Designing an antibody Fv against TusB

The target was TusB, a small subunit of a sulfurtransferase complex, from a Halieaceae bacterium. The modelled site was a largely nonpolar patch of strand and loop, bordered by exposed backbone and a helix bearing charged side chains.

Target sequence: MVLHMLYGMEQLPECAALLTSADTVIVMEPATITIDSNTLSSLPCPAFALDTAALTTPDDENLPRIDVAKWVELTSRYSHSMTWR

Starting Fv: VH: QVQLQESGPGLVKPSETLSLTCTVSGGSISSGYSLWGWIRQPPGKGLEWIGSILLEVVTSYNPSLKSRVTISVDTSKNQFSLKMNSMTAADTAVYYCARFSLARGDDDDDDDDDGLNYWGQGTLVTVSS VL: QSALTQPPSVSGAPGQRVAISCTGSSANFGPGNNLHWYQQLPRTAPKLLIYGDSNRPSGVPDRFSGSQSGTSASLVITGLQPEDEADYFCQSLLIQRLITVFGTGTKVTVL

Co-folded model of the target and the binder:
Amino acid sequence: MVLHMLYGMEQLPECAALLTSADTVIVMEPATITIDSNTLSSLPCPAFALDTAALTTPDDENLPRIDVAKWVELTSRYSHSMTWR
Amino acid sequence: QVQLQESGPGLVKPSETLSLTCTVSGGSISSGYSLWGWIRQPPGKGLEWIGSILLEVVTSYNPSLKSRVTISVDTSKNQFSLKMNSMTAADTAVYYCARFSLARGDDDDDDDDDGLNYWGQGTLVTVSS
Amino acid sequence: QSALTQPPSVSGAPGQRVAISCTGSSANFGPGNNLHWYQQLPRTAPKLLIYGDSNRPSGVPDRFSGSQSGTSASLVITGLQPEDEADYFCQSLLIQRLITVFGTGTKVTVL
Repeated sequence: MVLHMLYGMEQLPECAALLTSADTVIVMEPATITIDSNTLSSLPCPAFALDTAALTTPDDENLPRIDVAKWVELTSRYSHSMTWR
Repeated sequence: QVQLQESGPGLVKPSETLSLTCTVSGGSISSGYSLWGWIRQPPGKGLEWIGSILLEVVTSYNPSLKSRVTISVDTSKNQFSLKMNSMTAADTAVYYCARFSLARGDDDDDDDDDGLNYWGQGTLVTVSS
Repeated sequence: QSALTQPPSVSGAPGQRVAISCTGSSANFGPGNNLHWYQQLPRTAPKLLIYGDSNRPSGVPDRFSGSQSGTSASLVITGLQPEDEADYFCQSLLIQRLITVFGTGTKVTVL
């Protein structure tokens, strides 16, 4: 189980190539990152957007939000993490 | 081998809060990588997803119900619960708890139980004055 | 999140083949999604019939089969038997967003 923290769209192809169904992706800067619907639907695992004050209104096709407190708790459930910058 | 059992009141007055509990046996609610969810079915009608919880941490709710629904977990009792505020006659339904597997549904899952989704037997909740 | 569309009813004589469609959007039927089928006998909980598009759990007869193509899935019952008279529901789990969507349901009648 690996928690993937994605900071840039340029890294998404490499990140996606390593994903398993036991992994989770968090989009760390969702105000600057947009994942299209086709790419999102191809991911084998859950994906979340980190909810910061910069987010105002997600549409229904956007990732479910996770606040900072939930993000911290989620990190305790994974023995490994990867950061993609 | 995982079994789910709903418990709670069968009758709720209008405007009150429904509280239901799902007790899980034959497995741990905190083990594995599964969604634990609540579904309802009005008499003679289809199934409506209410909401789910992943890893005891992340909830997802049906947008039409989100404003009045809360799902929580008590790992010490191996239970998860539904609270639904402001009940009306339209909320009369059979309420089910369920486990949904996140597996892709291919055959390379060595550990399982056929990648199965499990449902409780359901509990009828009637909203009446 | 619209429900998945199923025909309200289908019927067949014993021994015949019936097919139930389940239609949605491309979001419901991508490679990252799980599609399941349930059988619901009167006054009982739904029972898993097909998981992951086409897999049968132990104990489900091989006359039940599932398939998916494009934005549509199909449950096929061959050799229809009287005990197959039930309601059938499809379910899409949008794993990336943790959203569950059920089909509108299909009543199968055995003539």

HC and LC mark the binder's heavy and light chains, each numbered sequentially. All structures and outcomes here were computed, not measured.

In the starting model, HC CDR2 lay against target Phe48 and the helix carrying Lys70, Glu73 and Arg77. LC CDR3 ran along the target from Leu40 to Phe48, and HC Tyr33 reached target Ala22 to Thr24.

1. Taken alone, the HC p.Gly32Phe + HC p.Tyr33Asn variant was predicted to bind more tightly than the starting design. HC Gly32 had made no lasting contact, whereas the phenylalanine lay against target Met1, Arg77 and Tyr78. HC Asn33 traded the tyrosine's hydrogen bonds with target Asp23 and Thr24 for one to the Ala22 backbone, and HC Leu54 settled onto target Pro46. Burial of the new ring plausibly helped, though neither swap was tested separately. Both were carried forward.

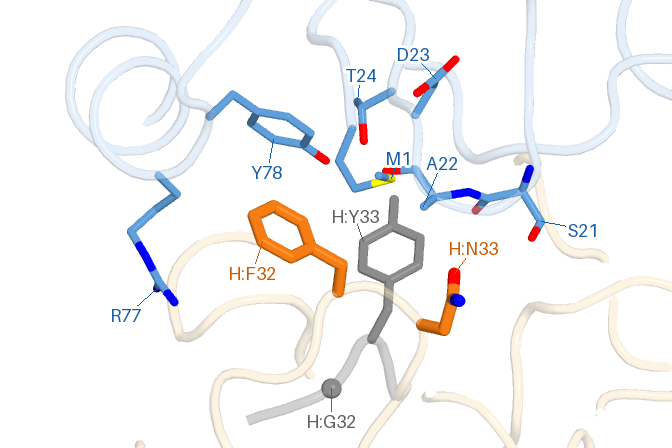
HC p.Gly32Phe + HC p.Tyr33Asn near target Met1, Ala22, Arg77 and Tyr78, with old side chains gray, new ones orange and target residues blue. Here and below, any dashes link polar atoms that lie close in one sampled model; only those that persist from model to model count as bonds in the text.

2. With HC p.Asn33Ser + HC p.Val58Trp, computed affinity seemed far lower than that of the best design so far. HC Asn33 had bonded to target Ala22, and HC Val58 had rested on target Phe48 and Leu74. The variant could not be placed reliably, so its contacts were unknown. Tryptophan may have been too bulky for the valine's space, but the serine could also have contributed.

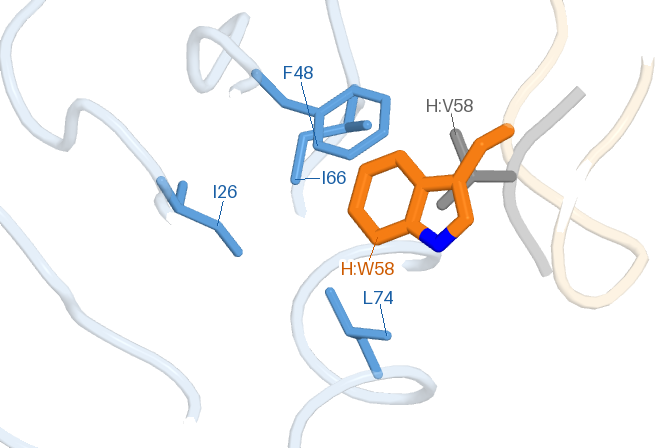
HC p.Val58Trp among target Ile26, Phe48, Ile66 and Leu74.

3. HC p.Val58Arg + LC p.Leu98Ile likely made a much looser binder than the best design so far, by prediction. Both original residues had touched target Phe48, with LC Leu98 also covering target Pro46, and no dependable binding geometry emerged after the swaps. A long, charged arginine would be costly to bury on that greasy surface, although its effect could not be separated from the isoleucine's altered branching.

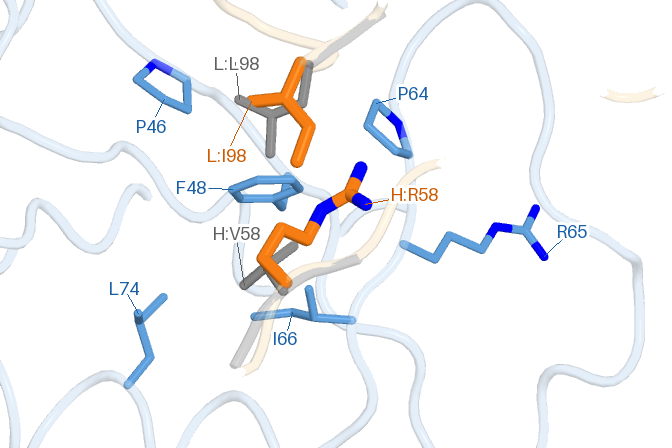
HC p.Val58Arg + LC p.Leu98Ile, laid onto the earlier pose beside target Pro46, Phe48 and Leu74.

4. For LC p.Arg97Lys, the predicted binding outlook was neutral against the best design so far. Like arginine, lysine hydrogen-bonded to the backbone of target Glu61 and lay along Asn62 and Pro64. Either long, positive side chain apparently suited this loop, and the arginine stayed.

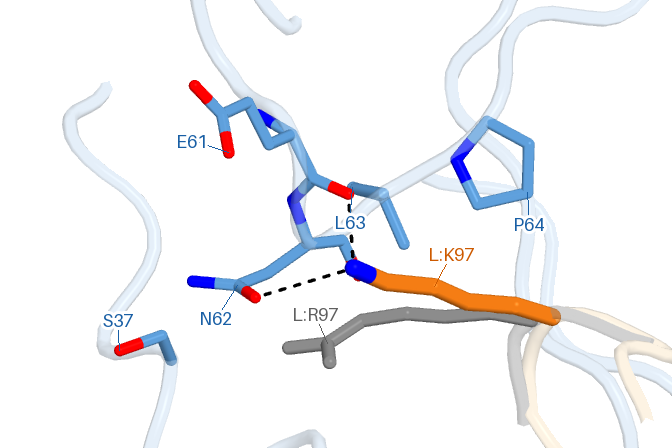
LC p.Arg97Lys beside target Glu61, Asn62 and Pro64.

5. On its own, LC p.Gln96Glu was expected to bind far less tightly than the best design so far. The glutamine had nestled against target Leu40, Ser41 and Leu43, hydrogen-bonding to the Ser41 and Leu43 backbone while its own main chain paired with target Ala47. The variant gave no trustworthy complex. Glutamate has nearly the same shape but lacks the amide donor, and probably brought an unwelcome negative charge up to backbone carbonyls.

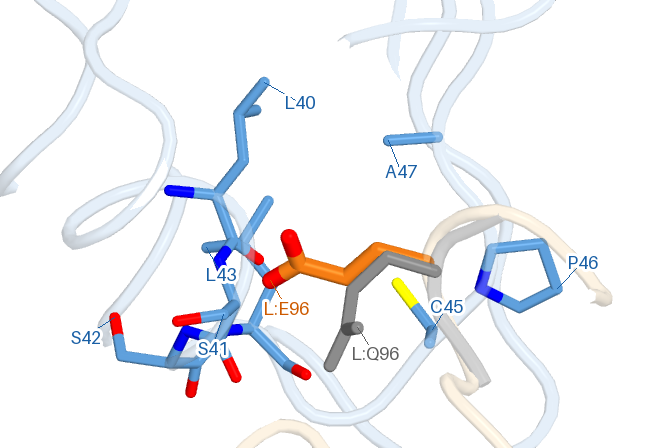
LC p.Gln96Glu, superimposed on the earlier pose near target Leu40, Ser41, Leu43 and Ala47.

6. Seemingly, HC p.Gly105Asp + LC p.Arg97Glu left modelled affinity far below that of the best design so far. HC Gly105 had no persistent contact, while LC Arg97 had engaged target Glu61, Asn62 and Pro64. The variant's position was too uncertain to read. Charge reversal beside target Glu61 was a reasonable suspect, but another aspartate in the already acidic HC CDR3 may have mattered too.

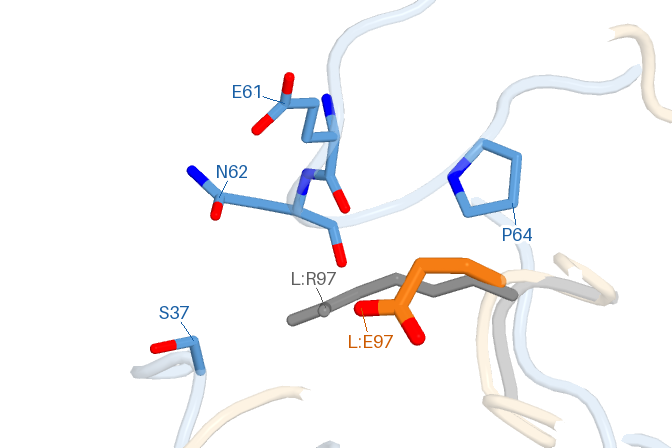
LC p.Arg97Glu, laid onto the earlier pose by target Glu61, Asn62 and Pro64.

7. HC p.Glu56Ser likely made the Fv a tighter binder than the best design so far, as modelled. The glutamate had formed a salt bridge with target Arg77, which the serine only grazed. The contacts alone did not explain the gain; perhaps the ion pair had never repaid the cost of stripping water from its charges. The serine was kept.

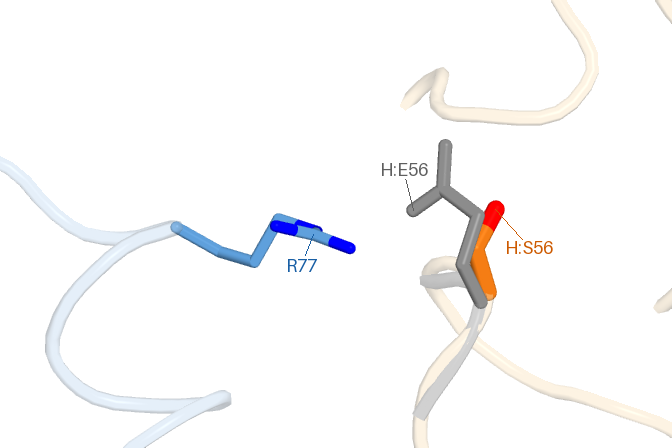
HC p.Glu56Ser next to target Arg77.

8. The computed binding outlook for HC p.Leu55Gln was negative relative to the best design so far. Leucine had leaned on target Tyr78 and hydrogen-bonded through its backbone to target Arg77. Glutamine still touched Tyr78 and bonded to it, but the Arg77 bond disappeared. Nearby, HC Phe32 gained contact with target Arg77, and HC Asn33 lost a bond to target Ser21. The position appeared to prefer a nonpolar side chain, even with a polar partner available.

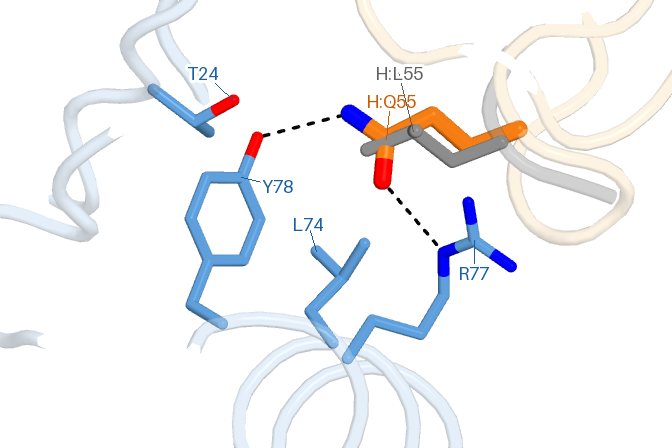
HC p.Leu55Gln near target Leu74, Arg77 and Tyr78.

9. Taken alone, LC p.Gln96Ala was predicted to bind more tightly than the best design so far. Alanine retained the main-chain bond with target Ala47 and contact with Ser41, but gave up the glutamine's other interactions. LC Pro31 and LC Gly32 also lost their holds on target Ser42 and Ser41, respectively. These losses offered no direct explanation for the gain. Read alongside the glutamate result, they suggested that backbone pairing mattered most here, and that a small, neutral residue allowed it without burying a polar group. The alanine was carried forward.

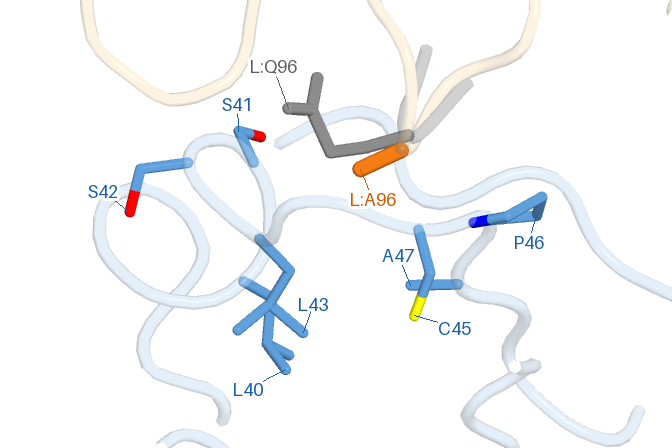
LC p.Gln96Ala beside target Ser41, Leu43 and Ala47.

10. For HC p.Phe32Gly + LC p.Gly32Pro, predicted affinity appeared far lower than for the best design so far. HC Phe32 had covered target Met1, Ala22 and Tyr78, while LC Gly32 had merely brushed target Ser41 to Leu43. Neither replacement held a contact. HC Asn33 also came away from target Ser21 and Ala22, although LC Ile95 gained target Pro46. Removing the ring was the likelier cause, but proline could also have distorted its own loop.

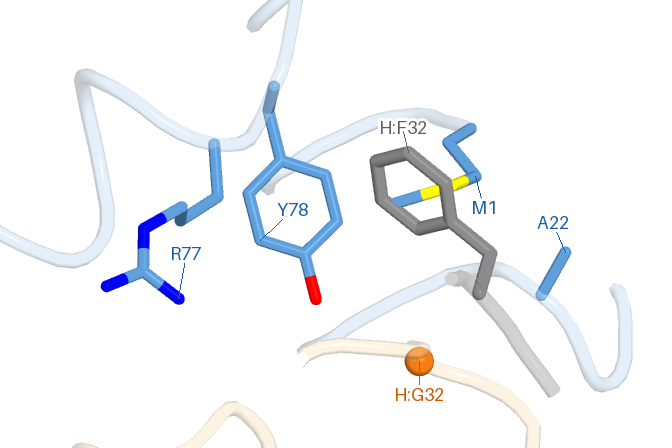
HC p.Phe32Gly with target Met1, Ala22, Arg77 and Tyr78.

11. HC p.Val57Thr was predicted to make a much looser binder than the best design so far. Valine had fitted against target Lys70, Glu73, Leu74 and Arg77, with its backbone bonded to Lys70. Threonine only skimmed Lys70 and Glu73. HC Leu55 picked up target Leu74, while HC Asn33 lost its contacts. This helix face offered a leucine and the aliphatic stems of charged residues, so exchanging a methyl for a hydroxyl probably spoiled a nonpolar fit.

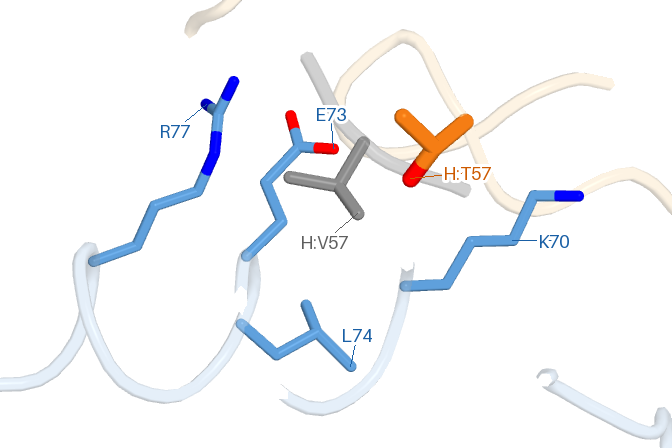
HC p.Val57Thr at target Lys70, Glu73, Leu74 and Arg77.

12. For LC p.Leu94Arg + LC p.Leu98Gln, the modelled binding outlook was positive against the best design so far. Neither leucine nor arginine at LC position 94 engaged the target consistently, and LC Gln98 sat on target Pro46 and Phe48 as the leucine had. The contacts therefore revealed neither the reason nor the responsible swap. Both were kept.

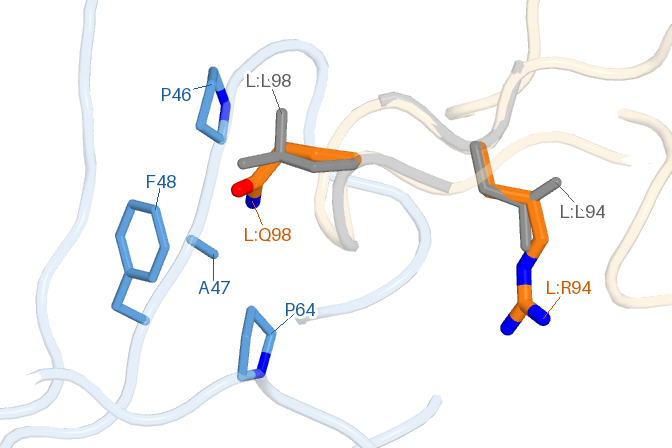
LC p.Leu94Arg + LC p.Leu98Gln, shown with target Pro46, Ala47, Phe48 and Pro64.

13. By itself, HC p.Asn33Asp was expected to bind about as tightly as the best design so far. Asparagine had hydrogen-bonded to target Ser21 and the Ala22 backbone, whereas aspartate simply rested against Ser21. Those bonds thus seemed dispensable, and their loss in earlier variants was perhaps more a symptom than a cause. The asparagine stayed.

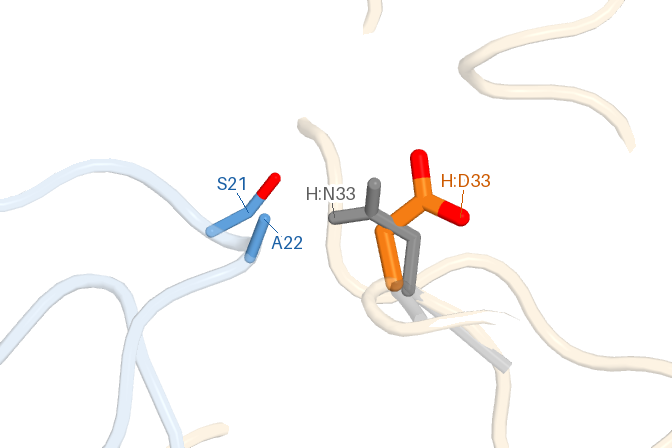
HC p.Asn33Asp beside target Ser21 and Ala22.

14. With HC p.Leu54Ala, computed affinity seemed lower than that of the best design so far. Leucine had spanned target Pro46 and Phe48, and alanine held neither. HC Leu55 gained target Phe48 and Leu74, the HC Ser30 backbone bonded to target Arg77, and HC Asn33 disengaged. The rearrangement apparently could not make up for the missing hydrophobic bulk.

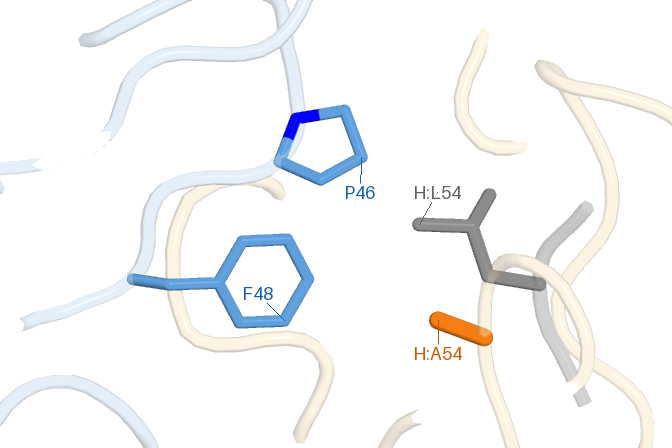
HC p.Leu54Ala near target Pro46 and Phe48.

15. HC p.Asp109Asn likely made the Fv neither tighter nor looser than the best design so far, by prediction. Both side chains touched target Thr20, although HC Val57 lost its packing against target Lys70 in the variant. The charge appeared to matter little at this position, and the aspartate was retained.

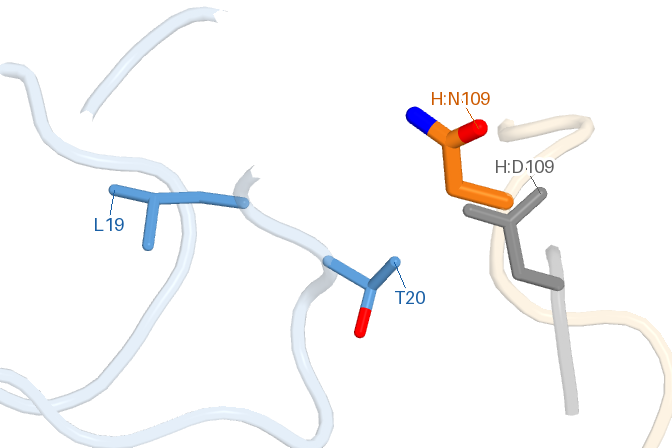
HC p.Asp109Asn by target Leu19 and Thr20.

The best design overall was variant 12, which had a confidently modelled interface and was predicted to bind far better than the start. It carried HC p.Gly32Phe + HC p.Tyr33Asn + HC p.Glu56Ser + LC p.Leu94Arg + LC p.Gln96Ala + LC p.Leu98Gln.

Final Fv: VH: QVQLQESGPGLVKPSETLSLTCTVSGGSISSFNSLWGWIRQPPGKGLEWIGSILLSVVTSYNPSLKSRVTISVDTSKNQFSLKMNSMTAADTAVYYCARFSLARGDDDDDDDDDGLNYWGQGTLVTVSS VL: QSALTQPPSVSGAPGQRVAISCTGSSANFGPGNNLHWYQQLPRTAPKLLIYGDSNRPSGVPDRFSGSQSGTSASLVITGLQPEDEADYFCQSLRIARQITVFGTGTKVTVL

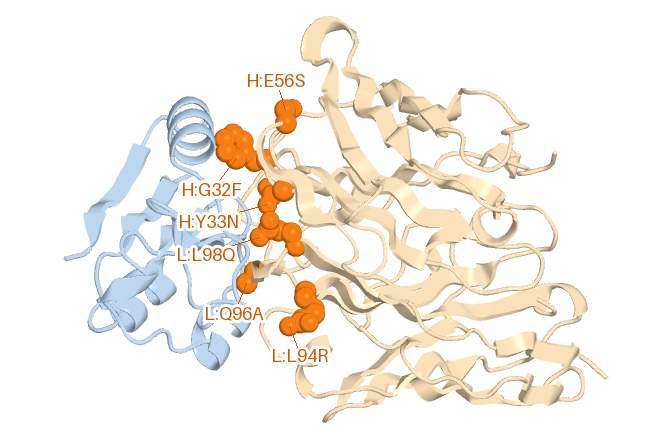
The whole final complex, with the target pale blue, the binder pale orange and side chains that differ from the start as orange spheres.

The predictions favored a nonpolar heavy-chain core: HC Leu54 over target Pro46 and Phe48, HC Leu55 on target Tyr78, and especially HC Val57 against the target helix from Lys70 to Arg77. An aromatic at HC 32 and a compact hydrophobic residue at HC 58 also looked preferable, though that evidence came only from paired swaps. In the light chain, they favored a small, neutral residue at LC 96, its backbone paired with target Ala47, and accepted arginine or lysine at LC 97 beside target Glu61. LC Arg94 and LC Gln98 were supported only together.

Serine was preferred to a salt-bridging glutamate at HC 56, while HC 33 and HC 109 each took asparagine or aspartate. The predictions argued against shortening HC 54, making HC 55 or HC 57 polar, or placing an acid at LC 96, and less certainly against bulk or charge at HC 58 and an acid at LC 97. Overall, they rewarded nonpolar fit and backbone pairing more consistently than side-chain hydrogen bonds.